Scientist: The target is holo-[acyl-carrier-protein] synthase from Eubacteriales, and the binder is a nanobody.

Target sequence: MDITDVFRFEKKLDGSNSAFFNKCFTEDEIRYCESATLLTKKAERYAARFAAKEAVGKALGTGLMSEGVGMQDIEVIKDDRGTPSVKLTGGALAHAEKIGMSSVSISLSHDGGMAGAYCVMLTEK

Starting nanobody: QVQLVESGGGLVQAGGSLRLSCAASGSISGIETVGWYRQAPGKQRELVAVIYGGRYPRYADSVEGRSTISSDNAKNTVYLQLSSLKPEDTAVYYCNAVEDFDPDDDKEEDYWGQGTQVTVSS

Modelled complex:
Amino acid sequence: MDITDVFRFEKKLDGSNSAFFNKCFTEDEIRYCESATLLTKKAERYAARFAAKEAVGKALGTGLMSEGVGMQDIEVIKDDRGTPSVKLTGGALAHAEKIGMSSVSISLSHDGGMAGAYCVMLTEK
Amino acid sequence: QVQLVESGGGLVQAGGSLRLSCAASGSISGIETVGWYRQAPGKQRELVAVIYGGRYPRYADSVEGRSTISSDNAKNTVYLQLSSLKPEDTAVYYCNAVEDFDPDDDKEEDYWGQGTQVTVSS
């Protein structure tokens, strides 16, 4: 499980720090997070997605910002039922293929000003 | 419904202190996050401090080191103590309470008080 401080994102949203968000999140992630109206809700959505990217990076064995795995290479998406999942591209996808990933799942949570994510990754063997 | 009433504002000289109160009433059991915001004339409302779950305080850079947010759950009241006040702290201070919903739930609900004026003279 990976956790991150929601207030980190509340401060950045309050200060209109668009460069940070454009670096870390895909356009679709930003559109979804910003579809909320409350500052706290936006911050919780961003924090959960940041935690998810870290959790997936750990499951890949690379972490983030190394071996060509960028923050935007790990995209949190929602299916038709609203269930969070991940889409891998670029360096993240390359590493997933290298290790033989057959599936990846995430779940998102929050409590007490912290957002968390769990990642389960299965490989074929 | 939740109602929030701020109090404790006033006129104070630079270097002084004030304690602001946010008293909550109504259906408050779902409230997770309470924050203080302020708005100076001609400026946008800005975040000052927040307390998560009545236990985890956080502060904007502008007030860090000279403010304390705390909760008294028995009185359903959140306090903001401001010290070493500066003229740039002059603003209307607003309390905000946010209900606890999952971040990926479409539900969101918050409540605001009417505000309390803080004026810091030089």

Where do they meet?

Colleague: The site spans helices bearing target Phe7 and Arg45, a strand bearing His110, and nearby loops. Numbering runs sequentially along each chain, not by an antibody scheme. All structures, and all gains, losses or ties in binding, are computed rather than measured.

Scientist: Binder Glu32 in CDR1 sits near like-charged target Asp111, and Tyr59 in CDR2 grazes target Phe7 and Lys11. Will the target be bound less tightly after Glu32Asp and Tyr59Asp?

Colleague: No, about equally tightly by prediction, so the start remains the current lead. Asp32 has no lasting contact, and Asp59 only brushes target Phe7. Neither original side chain seems essential here.

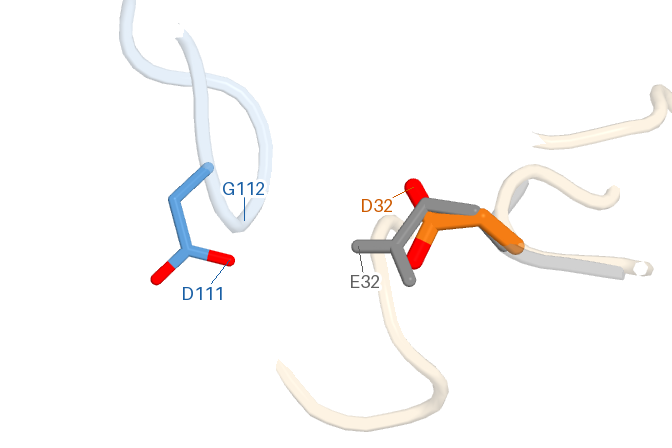
Glu32Asp beside target Asp111 and Gly112, with the old side chain gray, the new orange and target residues blue. Here and below, any dashes link polar atoms that lie close in one sampled model; the text goes by what most predictions agree on, which may be fewer bonds.

Scientist: In CDR3, Asp104 forms a salt bridge with target Arg49 and hydrogen bonds with target Tyr32 and Lys78. Lys107's backbone bonds to target Lys41. Explain what Asp104Phe with Lys107Pro does.

Colleague: The pair greatly impairs predicted binding. No reliable pose emerges, but phenylalanine cannot form the salt bridge and proline constrains the backbone, so either could be responsible.

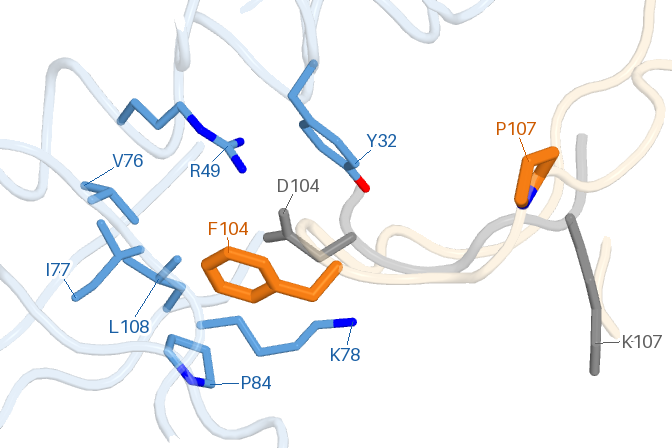
Asp104Phe and Lys107Pro with target Tyr32, Arg49 and Lys78.

Scientist: Also in CDR3, Asp102's backbone bonds to target Lys41, and Asp110 rests against target Leu38. Would Asp102Pro with Asp110Gly make a stronger or weaker candidate?

Colleague: Stronger, the prediction suggests, and it becomes the current lead. Pro102 keeps the bond, while Gly110 only skims target Leu38, which binder Val98 now contacts. Proline may preshape the loop, though the mutations' effects cannot be separated.

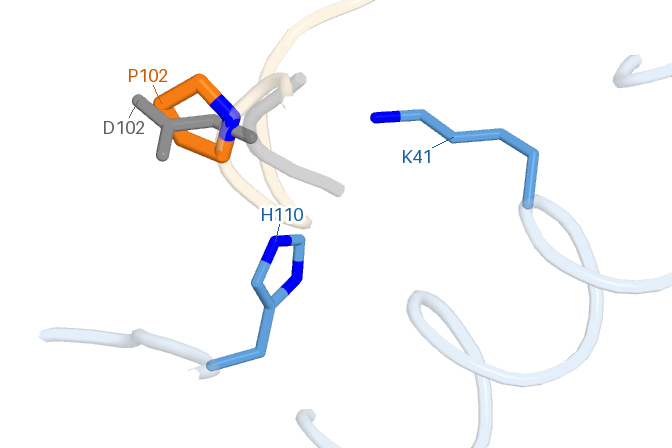
Asp102Pro with target Lys41 and His110.

Scientist: Arg58 in CDR2 pairs with target Asp5 and lies against target Phe7. In CDR3, Asp105's backbone bonds to target Tyr32 and Arg45. Assume Arg58Lys and Asp105Leu are introduced. Is binding predicted to drop?

Colleague: Yes, sharply, with no dependable pose. Lysine shortens the reach, and leucine may suit the basic pocket around target Arg45 poorly.

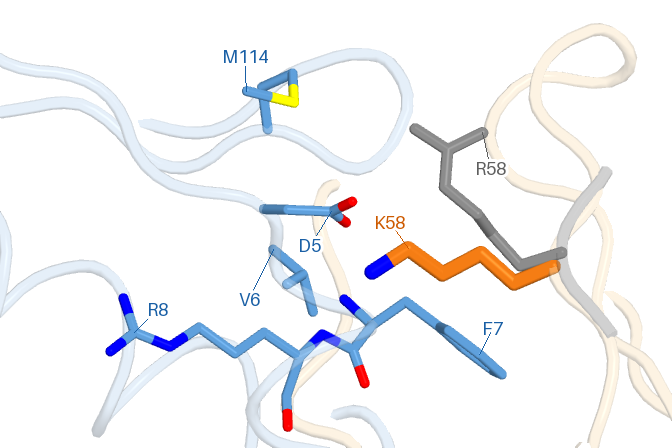
Arg58Lys overlaid on the current lead's pose, with target Asp5 and Phe7.

Scientist: Glu108 in CDR3 nestles against target Ala36, Thr37, Leu38 and Lys41, hydrogen-bonding to Thr37 and Leu38. Is a candidate with Glu108Tyr and Asp105Val a poorer binder?

Colleague: Yes, it is predicted to be far poorer, and its placement is uncertain. A carboxylate suits that target loop's backbone amides, which tyrosine probably cannot engage as well. Valine also removes a charge.

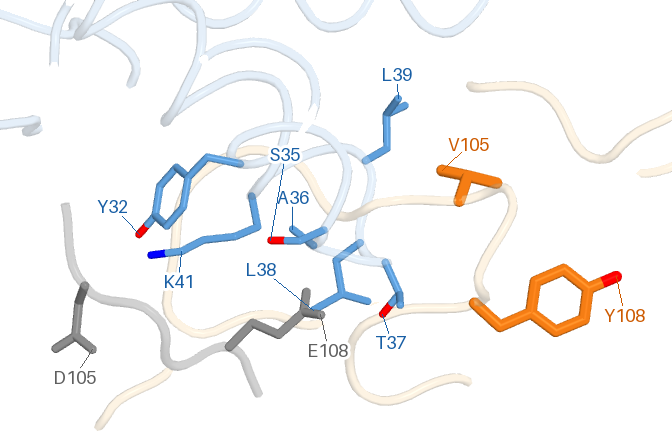
Glu108Tyr and Asp105Val overlaid on the current lead's pose, with target Tyr32, Thr37 and Leu38.

Scientist: Pro103 in CDR3 touches target Ala48, Leu108, Ser109 and His110, while binder Asp105 bonds through its backbone. What is the expected outcome of Pro103His with Asp105Glu?

Colleague: Likely comparable to the current lead, which stays. His103 makes no steady contact, but Glu105 reaches target Arg49 and Lys78 with salt bridges. Gain and loss may cancel.

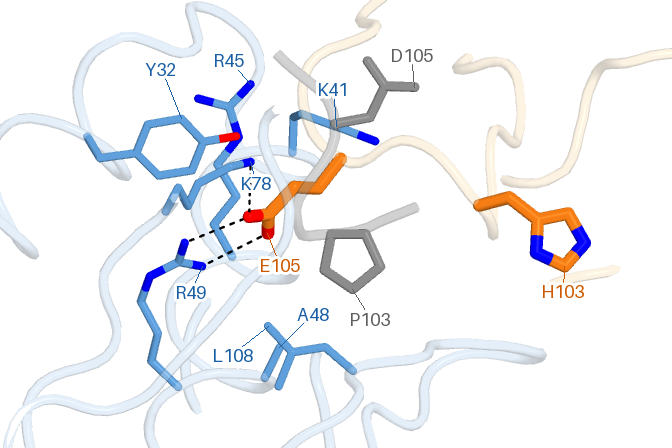
Asp105Glu and Pro103His with target Ala48, Arg49 and Lys78.

Scientist: Gly53 in CDR2 has no stable contact. Asp106 in CDR3 bonds to target Tyr32, Arg45 and Lys78. Will the target be bound less tightly after Gly53Asn and Asp106Pro?

Colleague: No, more tightly by prediction, and both join the current lead. Asn53 hydrogen-bonds to target Asp111, Pro106 keeps only the backbone bond to target Arg45, and binder Glu32 gains a salt bridge with target Lys41. The new bonds, a stiffer loop or both may help.

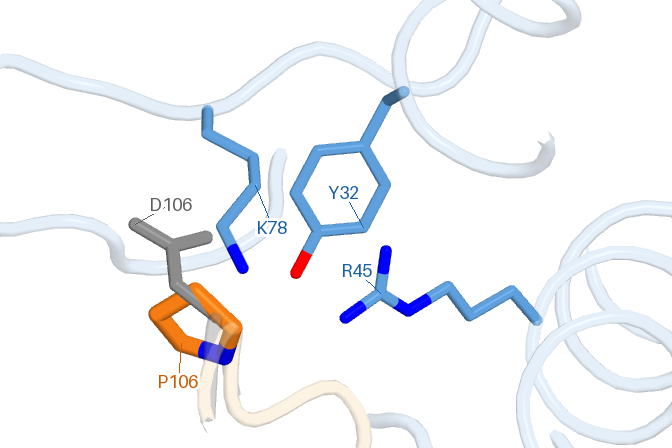
Asp106Pro with target Tyr32, Arg45 and Lys78.

Scientist: Binder Pro103 now touches target Leu108 and Ser109, and Arg58 still holds target Asp5 and Phe7. Explain what Arg58Lys with Pro103Leu does.

Colleague: It impairs modelled binding. Lys58 keeps both contacts and Leu103 adds target Glu44 and Ala48, but binder Asp104 loses target Lys78. The bulkier leucine may displace the loop.

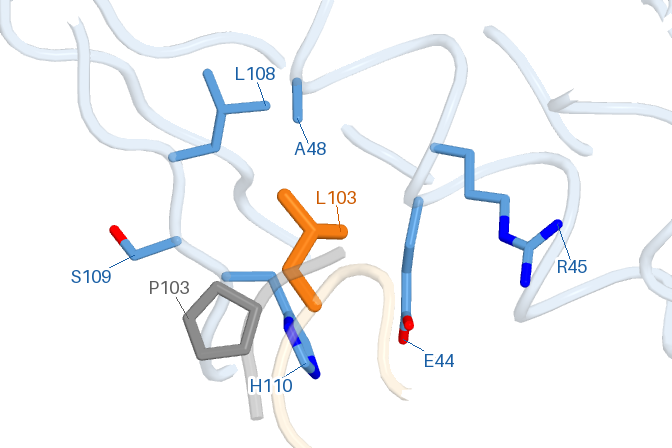
Pro103Leu with target Glu44, Ala48, Leu108 and Ser109.

Scientist: Asp100 in CDR3 hydrogen-bonds to target His110. Would Asp100Thr, with Arg58Leu opposite target Asp5, make a stronger or weaker candidate?

Colleague: Much weaker, as computed, with no trustworthy pose. Leucine cannot form the salt bridge, and threonine may not reach the histidine.

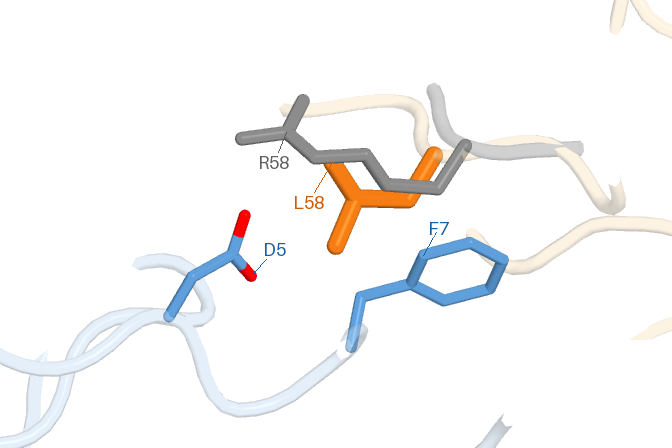
Arg58Leu with target Asp5 and Phe7.

Scientist: Assume Asn53Asp and Arg58Met, changing the partners of target Asp111 and Asp5. Is binding predicted to drop?

Colleague: Yes, steeply. The nanobody sits differently, with Met58 against target Phe20 and Lys23, and Asp53 near like-charged target Glu54. A more negative CDR2 probably suits the original acidic patch poorly.

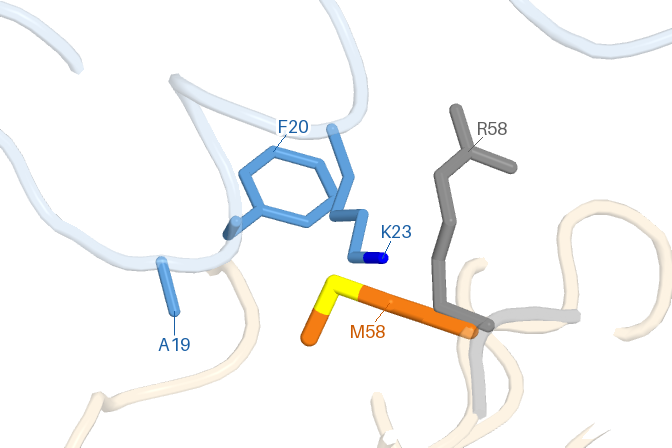
Arg58Met with target Phe20 and Lys23, the current lead overlaid on the candidate's pose.

Scientist: Binder Asp100 bonds to target His110, and Gly110 skims target Leu38. Is a candidate with Asp100Glu and Gly110Val a poorer binder?

Colleague: Yes, far poorer in the prediction. Val110 settles against target Leu38, but Glu100 loses the histidine, and binder Glu32, Thr33 and Tyr37 lose contacts with the target's Leu39 to Lys41 stretch. The larger side chains may disturb the fit.

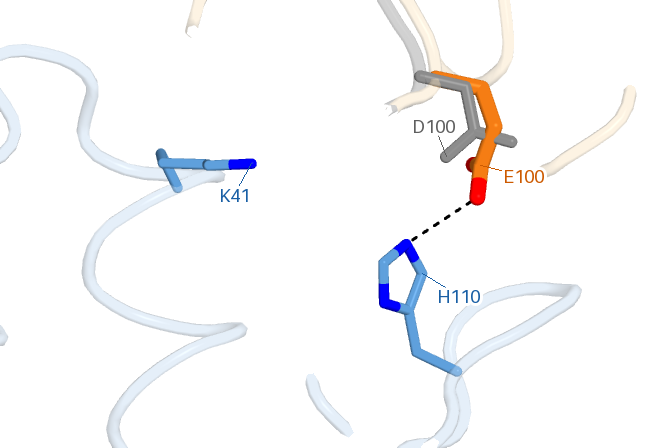
Asp100Glu with target Lys41 and His110.

Scientist: Tyr56 in CDR2 covers target Gly112. What is the expected outcome of Tyr56Leu, with Arg58Lys at the contact with target Asp5 and Phe7?

Colleague: Likely impaired relative to the current lead. Lys58 retains those contacts, while Leu56 hardly reaches the glycine. A flat ring may cover that backbone better, though lysine could share the blame.

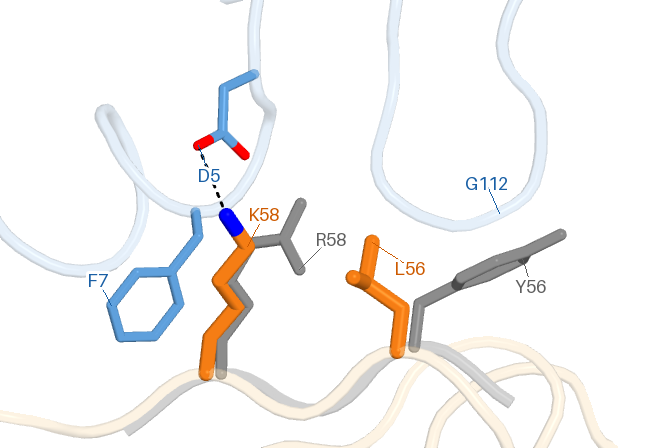
Arg58Lys and Tyr56Leu with target Asp5, Phe7 and Gly112.

Scientist: Will the target be bound less tightly after Arg58Val and Glu108Phe, which replace the partners of its Asp5 and its Thr37 loop?

Colleague: Yes, far less tightly by prediction, and no pose is convincing. Neither hydrophobic side chain can supply the original polar bonds, which plausibly explains it.

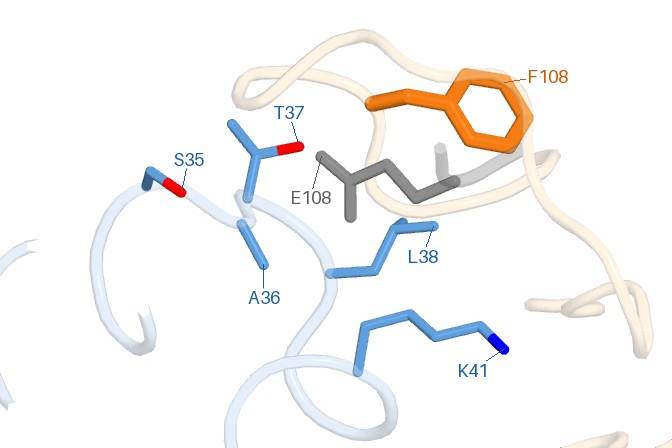
Glu108Phe overlaid on the current lead's pose, with target Ala36, Thr37 and Leu38.

Scientist: Tyr52 in CDR2 touches target Phe7, Gly112 and Gly113 and hydrogen-bonds to target Glu10. Explain what Tyr52Asp does, together with Pro103Leu beside target Leu108 and Ser109.

Colleague: They severely impair computed binding. Asp52 keeps only the glycines, while Leu103 again adds target Glu44 and Ala48. Trading an aromatic ring for a negative charge near target Glu10 is probably costly.

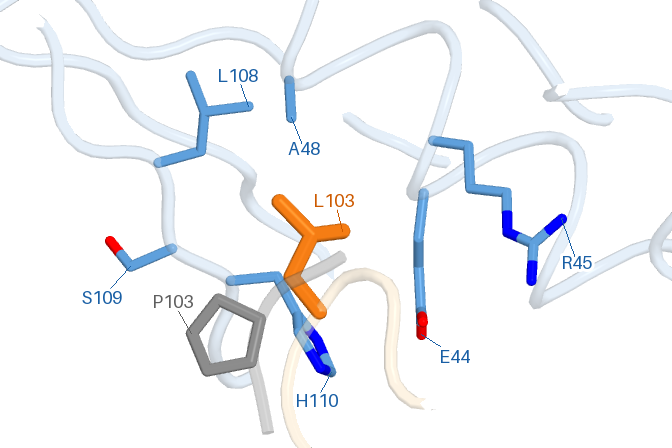
Pro103Leu with target Glu44, Ala48 and Leu108.

Scientist: Would Arg58Met with Glu108Asn, again changing the partners of target Asp5 and Thr37, make a stronger or weaker candidate?

Colleague: Much weaker is the prediction, with no well-defined pose. Asparagine is polar but perhaps too short for the target loop, and methionine lacks arginine's charge.

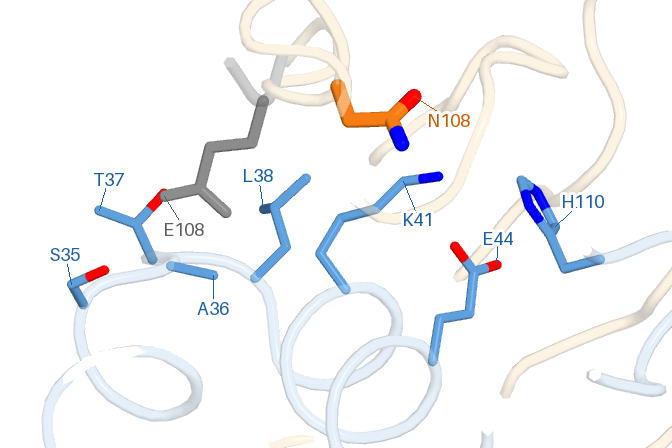
Glu108Asn with target Ala36, Thr37 and Leu38.

Scientist: In CDR3, the backbones of Glu99 and Asp105 bond to target Lys41 and Arg45, respectively. Assume Glu99Asp and Asp105Arg. Is binding predicted to drop?

Colleague: Yes, greatly. Arg105 keeps its backbone bond, but Asp99 disengages and binder Asp100 loses target His110. A positive charge near the basic pocket may shift the loop, as might the shorter residue at 99.

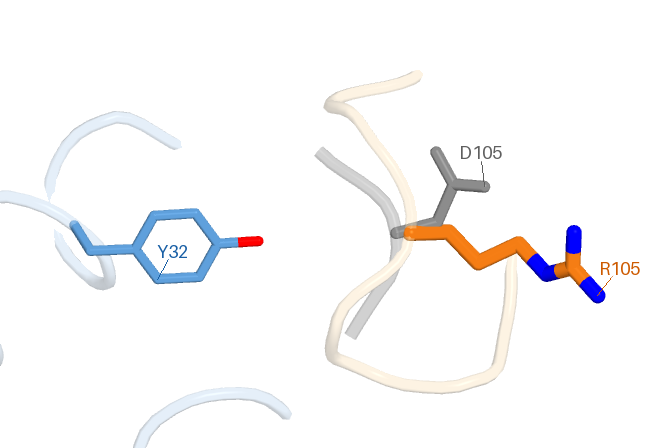
Asp105Arg with target Tyr32.

Scientist: Which design comes out best overall?

Colleague: The one carrying Gly53Asn, Asp102Pro, Asp106Pro and Asp110Gly. It is predicted to bind far better than the start, with a confidently modelled interface.

Its sequence: QVQLVESGGGLVQAGGSLRLSCAASGSISGIETVGWYRQAPGKQRELVAVIYNGRYPRYADSVEGRSTISSDNAKNTVYLQLSSLKPEDTAVYYCNAVEDFPPDDPKEEGYWGQGTQVTVSS

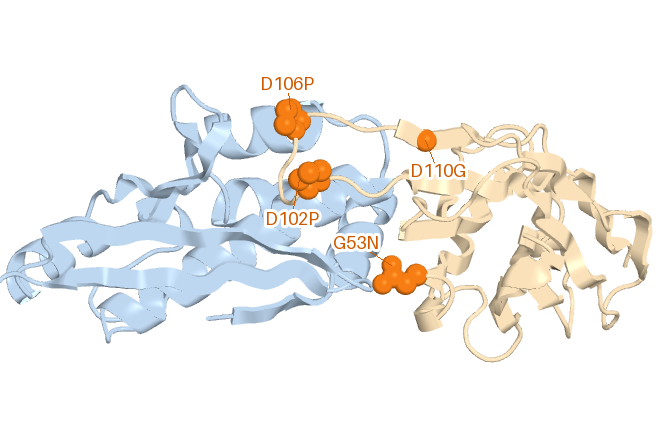
The final complex, with the target pale blue, the binder pale orange and side chains that differ from the start as orange spheres.

Scientist: So what does this target want from a binder?

Colleague: The mutations come in pairs, so individual roles are inferred. In CDR2, the predictions favor aromatic Tyr52 and Tyr56 over the target's Phe7 and Gly112 patch, Arg58 opposite target Asp5, and neutral Asn53 beside target Asp111.

In CDR3, they favor acidic side chains: Asp100 for target His110, Asp104 for target Arg49 and Lys78, aspartate or perhaps glutamate at 105, and Glu108 for the target's Thr37 loop. Prolines at binder positions 102, 103 and 106, with glycine at 110, appear to suit the loop's shape.

They disfavor replacing those acids with hydrophobic or positive residues, putting aspartate at binder position 52 or 53, and giving up Arg58, even for lysine.